Mutating a minibinder against an EVE domain-containing protein

A tryptophan, set in a loop near the end of the target chain, lies alongside the strands that form much of this binding site. The target is an EVE domain-containing protein from bacteria, and the binder is a 78-residue miniprotein that meets it with four strands and a helix. All structures and binding effects described here are computed, and none has been measured.

Target sequence: MQYWWVNQNQTYKREVPGGFLWSPKTRADGAKNPFYEYMREVAPGDIIFSFCNTHIKAVGIALAAAETASKPGFGKTGINWAEEGWLVNVEFKELTNQIHPKTHIELIRPHLPAKYSPLQNSGNGLHSVYLAKVPLQWPRFSCS

Starting binder sequence: QELSITAVSANVEGRPLIVGLALFDGKVYAFAFDANKNEFEIFYLDSSSSSEKVSEEEIKELMKELEKELRKKYGLKQ

Predicted structure:
Amino acid sequence: MQYWWVNQNQTYKREVPGGFLWSPKTRADGAKNPFYEYMREVAPGDIIFSFCNTHIKAVGIALAAAETASKPGFGKTGINWAEEGWLVNVEFKELTNQIHPKTHIELIRPHLPAKYSPLQNSGNGLHSVYLAKVPLQWPRFSCS
Amino acid sequence: QELSITAVSANVEGRPLIVGLALFDGKVYAFAFDANKNEFEIFYLDSSSSSEKVSEEEIKELMKELEKELRKKYGLKQ
């Protein structure tokens, strides 16, 4: 079971109610993007934290592996994005109590990955990061 | 102790999974619960004090309260 951050600043209103993640397979110039390649690593049962507008606004469960899909209707958003992309179906739940990661950055910063982090050291999001892994260094427990 | 939960559930490959956020004793946690395995994963997300760690006892209490509420709310079998 893997945990993911998704940066949905531009697409939240479509992707969360629609129940999916979508990214292009490449940048508009055809270059590979490691954050788009992460879509291929999402597995059924993986956990999604949806980040939008400085807050975690939703949590989700991936329902299936990524599949090839054309760009969804985002209106004017993403006009320049490549048409062929990755789609992951997700069951989302919007949070009533949203989390502001920057407020808690001192607890989070030690656990941020050195590369491809969803957050800067300041706690601000990176606009170029669509999907990132959440490190497993955070405390976890099993109950049985 | 006060517990507030916002969660989503889905059957993934025949396994009921519940994922969400919990507010417990003024602290915020993310959690995942596998009801078939009776297993939690819990991540501590929030502290009003940067010097205070969450104790194992606090996590055990949270897991106990979470299991009780999740089984009740989602009609889960033992």
């Amino acid at each position: 079971m893997q945990y993911w951050w998704v940066n949905q600043n531009q697409t939240y209103k479509r992707e969360v109610p629609g129940g999916f993640l979508w990214s292009p397979k490449t940048r508009a110039d055809g270059a590979k993007n490691p954050f788009y390649e992460y879509m291929r690593e999402v597995a059924p049962g993986d956990i999604i934290f949806s980040f939008c507008n400085t807050h975690i606004k939703a949590v989700g469960i991936a329902l299936a592996a990524a599949e090839t899909a054309s760009k969804p209707g985002f209106g004017k958003t993403g006009i320049n994005w490549a048409e062929e992309g990755w789609l992951v179906n997700v069951e989302f739940k919007e949070l009533t109590n949203q989390i502001h990661p920057k407020t808690h950055i001192e607890l989070i910063r030690p656990h941020l990955p050195a590369k491809y982090s969803p957050l800067q050291n300041s706690g601000n999001g990176l606009h170029s990061v669509y999907l990132a892994k959440v490190p497993l260094q955070w405390p976890r427990f099993s109950c049985s | 102790q006060e517990l507030s939960i916002t969660a989503v559930s889905a059957n993934v490959e025949g396994r009921p999974l519940i994922v969400g956020l919990a507010l417990f004793d003024g602290k915020v946690y993310a959690f995942a619960f596998d009801a078939n395995k009776n297993e939690f994963e819990i991540f501590y997300l929030d502290s009003s004090s940067s010097s205070e760690k969450v104790s194992e006892e606090e996590i055990k209490e949270l897991m106990k309260e979470l299991e009780k509420e999740l089984r009740k709310k989602y009609g889960l079998k033992q």

Each design is made from the incumbent, the best design so far, and is compared with it. Mutations are always in the binder.

1. The first design combines A10→V, E41→L and F43→V. A10 touches target E91, E41 meets target Y3 and forms a salt bridge with R140, and F43 rests against target Y3 and W138. Is this variant predicted to be affinity-enhancing, affinity-reducing or neutral? Affinity-reducing. No reliable complex emerges. Losing both a charge pair and an aromatic ring from strand 4 is a plausible cause, though the mutations cannot be separated.

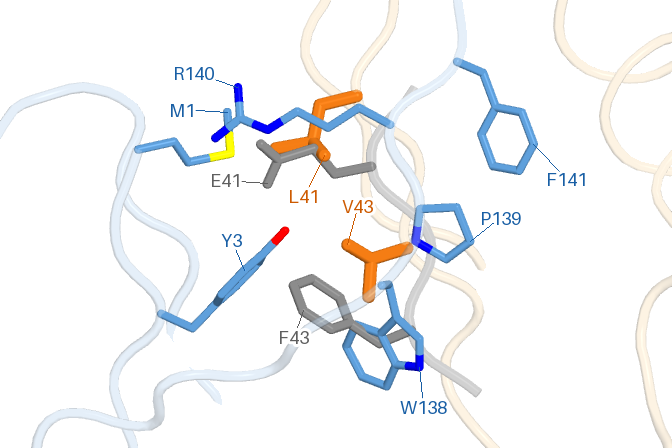
E41→L and F43→V near target Y3, W138 and R140, with old side chains gray, new ones orange and target residues blue. Only one of the repeated predictions is pictured each time, with dashes for its possible hydrogen bonds; the description keeps to bonds found in a majority of the models.

2. A7 in strand 1 grazes target K93, and F40 in strand 4 lies against target C143. Were the binder to carry A7→S and F40→M, how would it fare in the prediction? Likely better, so this becomes the incumbent. S7 still only grazes K93, M40 brushes target F141, S142 and C143, and binder L21 reaches target F49. Other contacts disappear, including binder D46's hydrogen bond to target H104, so the gain has no clear explanation.

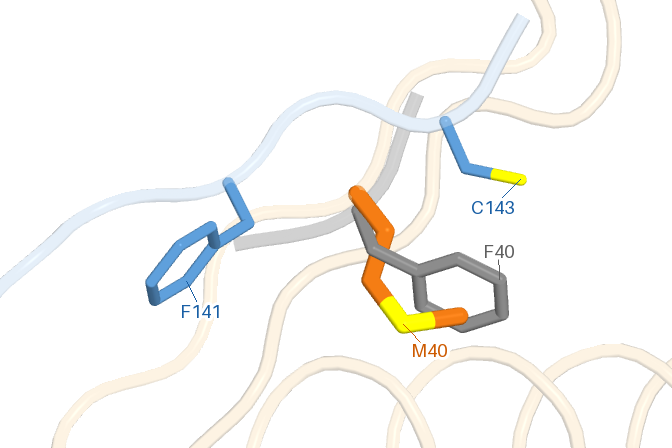
F40→M beside target F141 and C143.

3. V8 in strand 1 sits against target I61, E91 and K93, while E67 in the helix has no lasting partner. Is the variant with V8→I and E67→S predicted to bind more tightly? No, modelled binding is weaker, and the binder cannot be placed with confidence. Isoleucine may overfill the space that valine occupies, or serine, a poorer helix former than glutamate, may unsettle the helix.

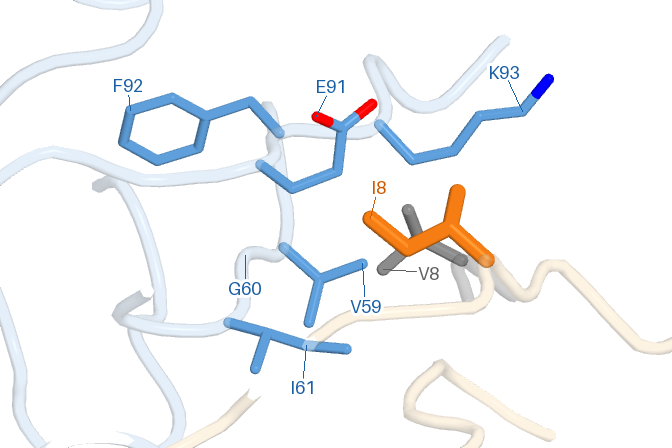
V8→I among target I61, E91 and K93.

4. This design brings V19→Y, F43→Y, L45→R and E56→R. V19 touches target I47 and I61, and F43 lies among target Y3, L136, W138 and R140. L45's backbone hydrogen-bonds to target T103, and E56 skims target F141. Would the variant be a stronger or a weaker candidate? Much weaker, the prediction suggests, with no dependable binding arrangement. Tyrosine could crowd position 19, and arginine brings a charge close to a hydrophobic surface, but no single mutation can be blamed.

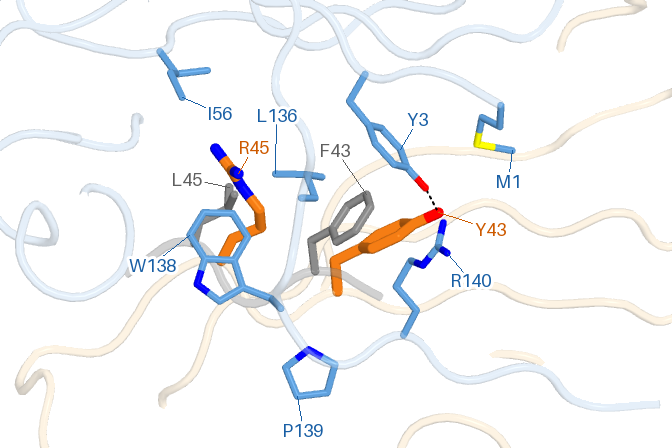
F43→Y and L45→R near target Y3, I56, W138 and R140.

5. L45 in strand 4 engages the target through its backbone hydrogen bond to T103. Does L45→F alone send predicted binding up, send it down or leave it flat? Up, and F45 is carried forward. The ring settles against target F49, I56, I99 and W138, while the backbone now bonds to target H104. Phenylalanine probably fills a hydrophobic hollow that leucine leaves partly empty.

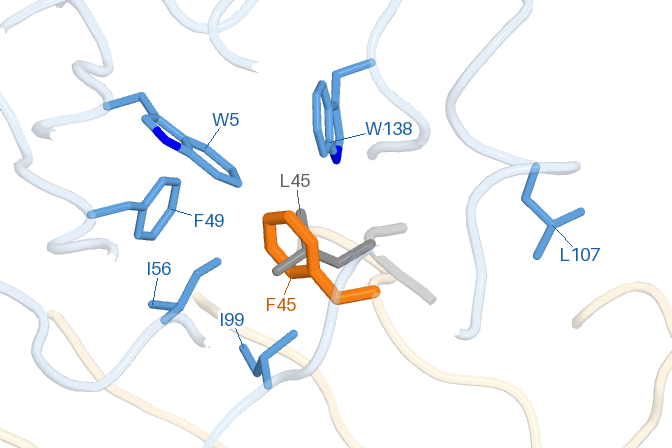
L45→F among target F49, I56, I99 and W138.

6. A30 in strand 3 presents its methyl group to target F49. Is A30→S expected to enhance affinity, reduce it or be neutral? The prediction is reduced affinity. S30 only brushes target Y3 and I47, and the backbone hydrogen bond between binder Y44 and target P139 is lost. In this setting, a hydroxyl seems to suit the nonpolar surface less well than a methyl does.

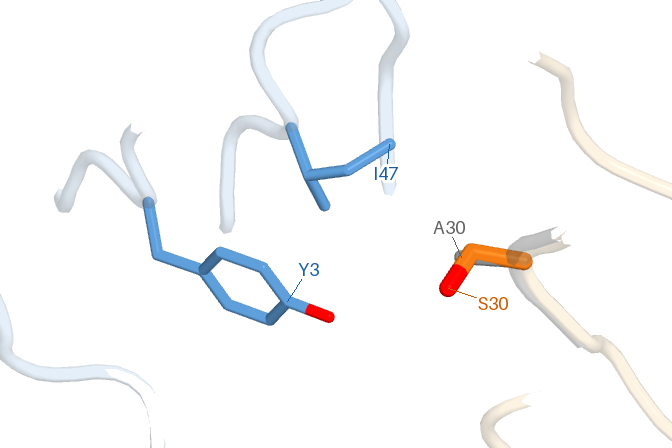
A30→S near target Y3 and I47.

7. V12 in strand 1 rests on target P44 and G45, G20 in strand 2 grazes target V59, and E39 in strand 4 grazes target C143. How would a binder with V12→H, G20→I and E39→G be expected to fare? Likely far worse than the incumbent. The modelling finds no trustworthy complex. Added bulk at 12 and 20 may disturb the fit, and glycine may loosen strand 4, but their shares are unknown.

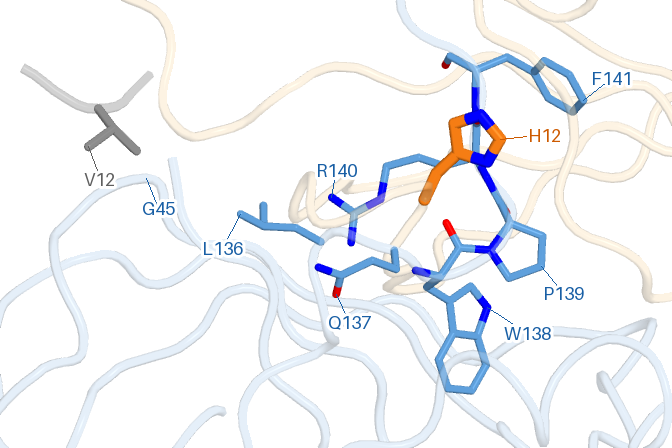
V12→H, with target G45, W138 and R140 among the residues drawn.

8. Y44 in strand 4 leans on target L107 and pairs its backbone with that of target P139. Is the Y44→Q variant predicted to bind more tightly? No, it is modelled as far weaker. Q44 keeps no stable contact, the binder shifts, and strand 1 loses its hold on target K93 and P44. In this particular sequence, the tyrosine appears to help keep strand 4 in place.

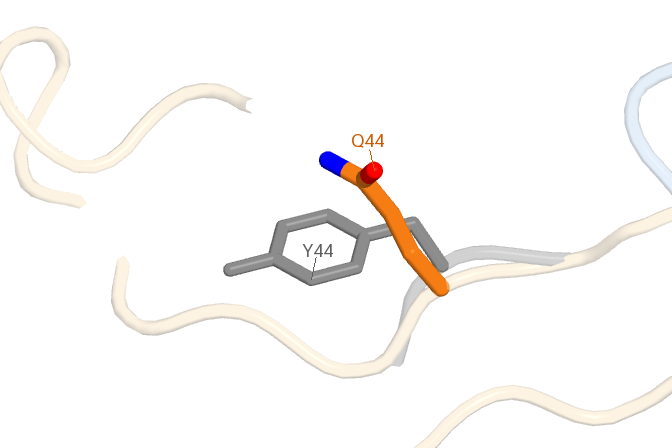
Y44→Q, with no target residue close enough to be drawn.

9. V19 in strand 2 contacts target I47, V59, G60 and I61, and D46 in strand 4 touches target H104, to which it is again hydrogen-bonded. Would V19→A with D46→A make a stronger or a weaker candidate? Stronger, by prediction, and both alanines are kept. A19 retains target I47 and I61, and A46 touches H104 without the hydrogen bond. Smaller side chains may let the sheet sit more comfortably, though either mutation could be responsible.

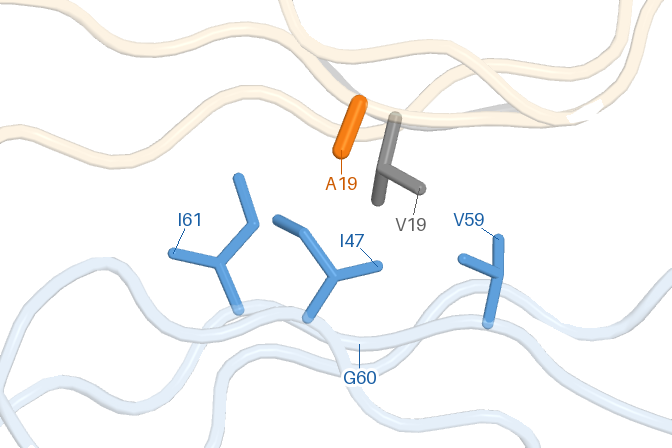
V19→A facing target I47, V59, G60 and I61.

10. Here N11→K and I42→V accompany Y44→Q. N11 has no regular partner, and I42 pairs its backbone with target F141. Y44 touches target L107 and makes backbone hydrogen bonds with W138 and P139. Is predicted binding up, down or flat? Flat, so the incumbent stays. K11 finds no partner, V42 keeps the pairing, and Q44 only grazes P139. Glutamine's heavy cost in design 8 evidently depends on context, perhaps on V42 or the newly added alanines.

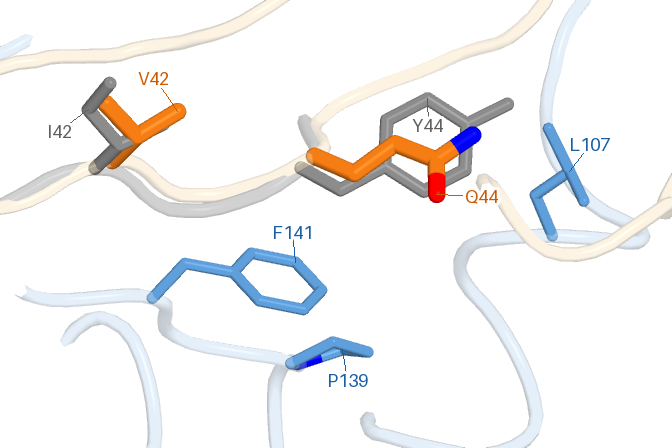
Y44→Q and I42→V beside target L107, P139 and F141.

11. This design combines V8→H, A32→H, M40→G and F43→W. V8 meets target I61, E91 and K93, and A32 meets target M1 and I47. M40 pairs its backbone with target C143, and F43 nestles among target Y3, V134, W138 and R140. Is the predicted effect affinity-enhancing, affinity-reducing or neutral? Strongly affinity-reducing, with no credible placement of the binder. Enlarging three interface side chains probably causes crowding, and glycine may weaken the strand pairing.

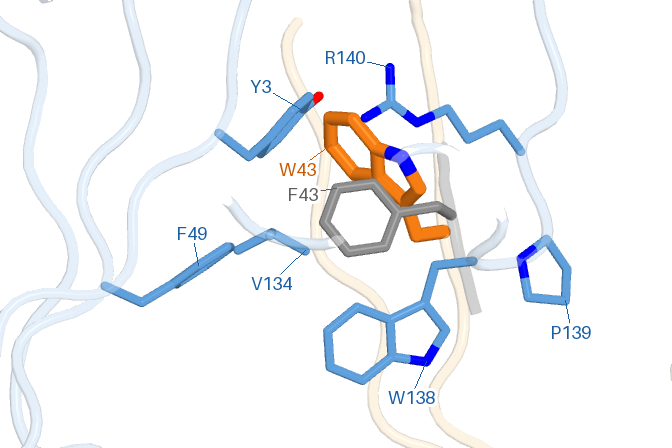
F43→W among target Y3, V134, W138 and R140.

12. I42 and Y44 still make their backbone bonds, with Y44 against target L107, and M63 in the helix covers target F141, S142 and C143. Were the binder to carry I42→V, Y44→Q and M63→F, how would it fare in the prediction? Likely better, and all three go forward. V42 keeps its bond and also touches F141, Q44 pairs with target P139, and F63 brushes F141 and C143. Binder S4 and T6 gain hydrogen bonds to target N97 and T96. Comparison with design 10 points to F63 or the absence of K11, although F63's light contacts explain little.

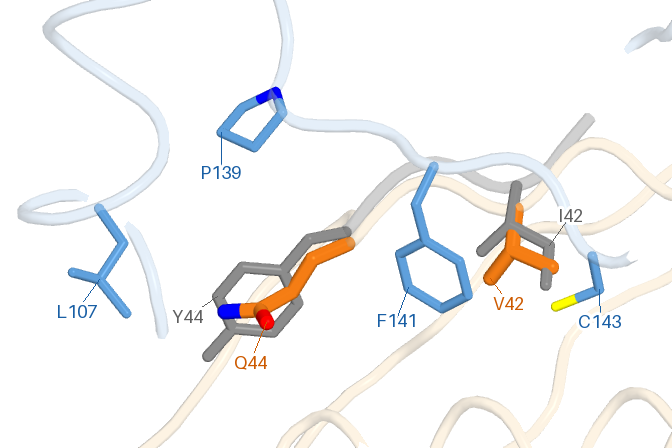
Y44→Q and I42→V near target L107, P139, F141 and C143.

13. L21 in strand 2 touches target F49, L95 and I99, A30 touches target F49, and K53, in a loop, makes no consistent contact. Is the variant with L21→F, A30→S and K53→I predicted to bind more tightly? Yes, and it becomes the incumbent. F21 adds target I56 and V59 to leucine's partners, I53 reaches target P139, and S30 stays against F49. Since serine alone is unfavorable in design 6, the wider hydrophobic coverage from F21 and I53 is the likelier source of the gain.

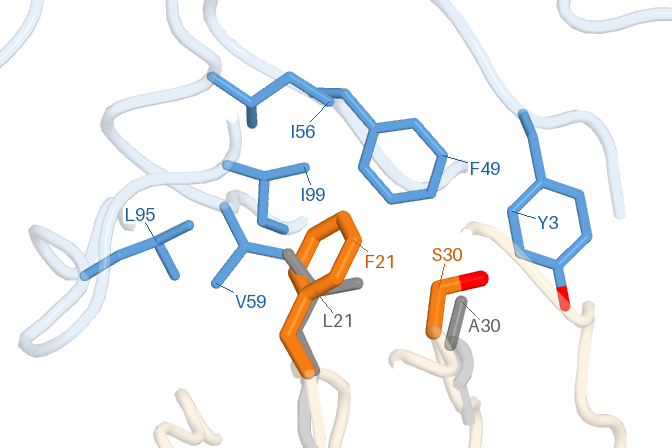
L21→F and A30→S near target F49, I56, V59, L95 and I99.

14. E65 in the helix has no persistent contact with the target. Would E65→K give a stronger or a weaker candidate? Neither, as the two are predicted to be about equivalent, and E65 stays. K65 is likewise out of contact, which probably explains why reversing the charge matters so little.

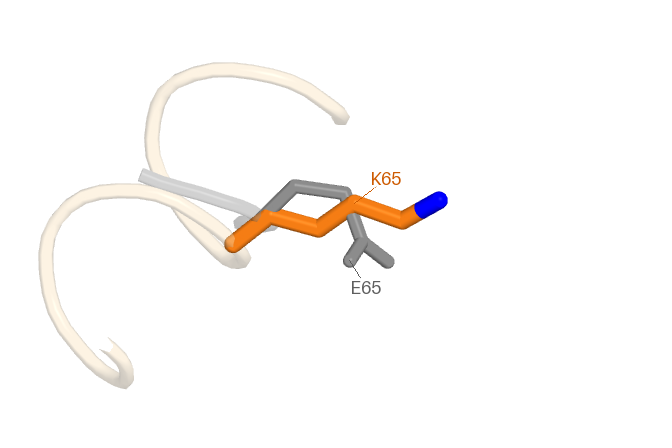
E65→K, with no target residue near enough to appear.

15. This design has S7→A, A19→G, E39→Q and V54→A. S7 grazes target K93, A19 touches target I47 and I61, E39 touches target S144, and V54, in a loop, rests on target F141. Is predicted binding up, down or flat? Down. A7 and Q39 keep the old contacts, but G19 and A54 now only skim their neighbors. The trimming probably leaves gaps, and glycine is also a poor strand former.

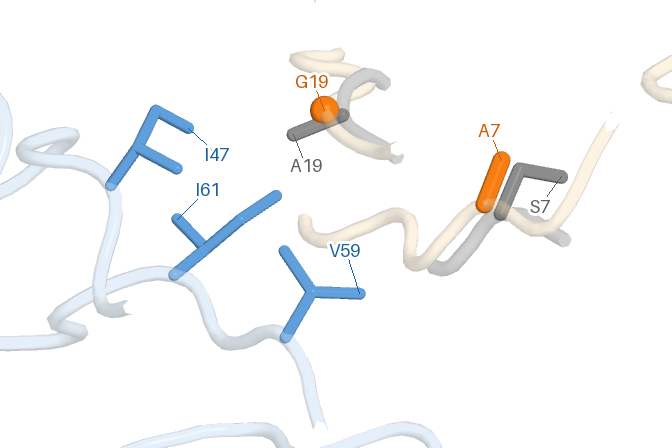
A19→G and S7→A, with target I47, V59 and I61 drawn.

16. A32 in strand 3 fits against target M1, Y3 and I47, and A46 against target H104. Is A32→V with A46→F predicted to be affinity-enhancing, affinity-reducing or neutral? Affinity-reducing. F46 spreads across target I99, P101, H104 and I108, but V32 loses Y3, and binder Q44 comes away from target L107. The extra bulk may prop the interface apart, so new contacts need not mean a better fit.

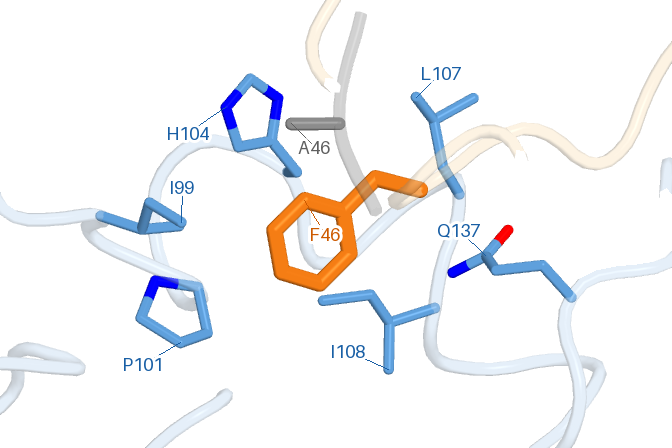
A46→F among target I99, P101, H104 and I108.

17. P16 in strand 2, Y29 in strand 3, S49 in a loop and E65 in the helix all lack regular target partners. How would a binder with P16→L, Y29→F, S49→K and E65→K be expected to fare? Likely better, and all four are adopted. None of the new residues engages the target, so contacts do not explain the gain. E65→K alone is neutral in design 14, and one possibility is that replacing proline steadies strand 2.

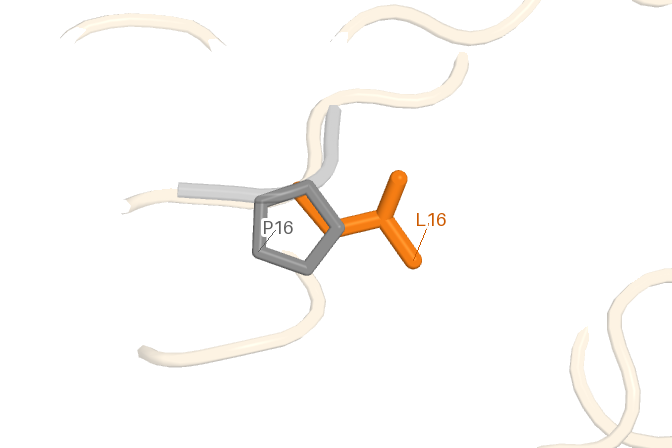
P16→L, with no target residue within drawing range.

18. A32 still meets target M1, Y3 and I47, and A46 meets target H104. Is the variant with A32→K and A46→V predicted to bind more tightly? No, modelled binding is weaker. K32 hydrogen-bonds to the backbone of target G45 but loses Y3, and V46 adds target I99 and I108. Meanwhile binder E41 loses contacts with target R140 and S142, and binder V42 no longer rests against target F141. As in design 16, larger residues seem to disturb strand 4, though neither position is tested alone.

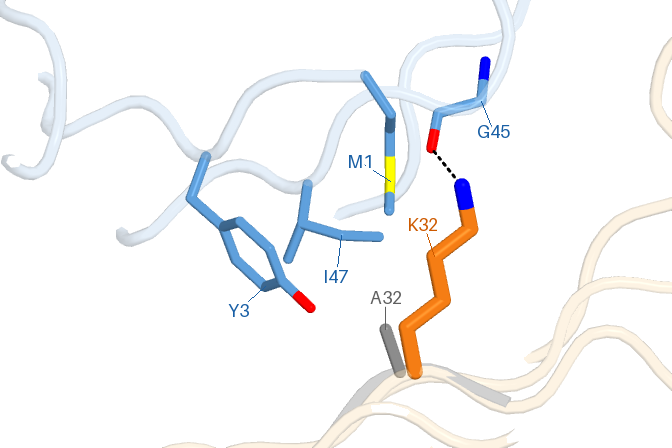
A32→K beside target M1, Y3, G45 and I47.

The best design overall is design 17, which has a confidently modelled interface and is predicted to bind far better than the starting binder.

Final binder sequence: QELSITSVSANVEGRLLIAGFALFDGKVFSFAFDANKNEMEVFQFASSKSSEIVSEEEIKELFKKLEKELRKKYGLKQ

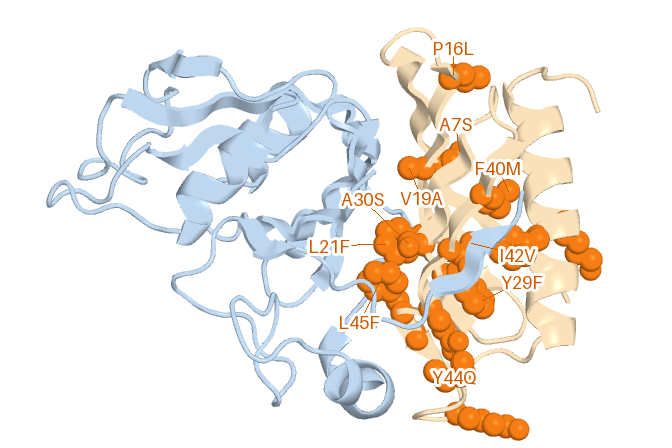
The whole final complex, with the target pale blue, the binder pale orange and side chains that differ from the start as orange spheres.

The predictions favor a binder whose strand 4 pairs with the target's end segment, with the backbones of binder positions 40, 42 and 44 bonded to target C143, F141 and P139. They also favor aromatic coverage of the hydrophobic surface around target F49, I56 and W138. Phenylalanine at binder position 45 has the clearest support, while F21 arrives in a successful combination and F43 is retained throughout. Binder E41 supplies a salt bridge to target R140, and binder I53, V54, I59 and F63 offer nonpolar side chains around target P139 and F141.

Elsewhere the predictions favor compact residues, with valine at binder positions 8 and 12 and alanine at 19, 32 and 46. Designs that enlarge these fare worse, as do those that put glycine at 19, 39 or 40, although all this evidence comes from combined mutations. S30 and Q44 are each unfavorable when introduced alone, so they are best avoided outside a sequence predicted to tolerate them.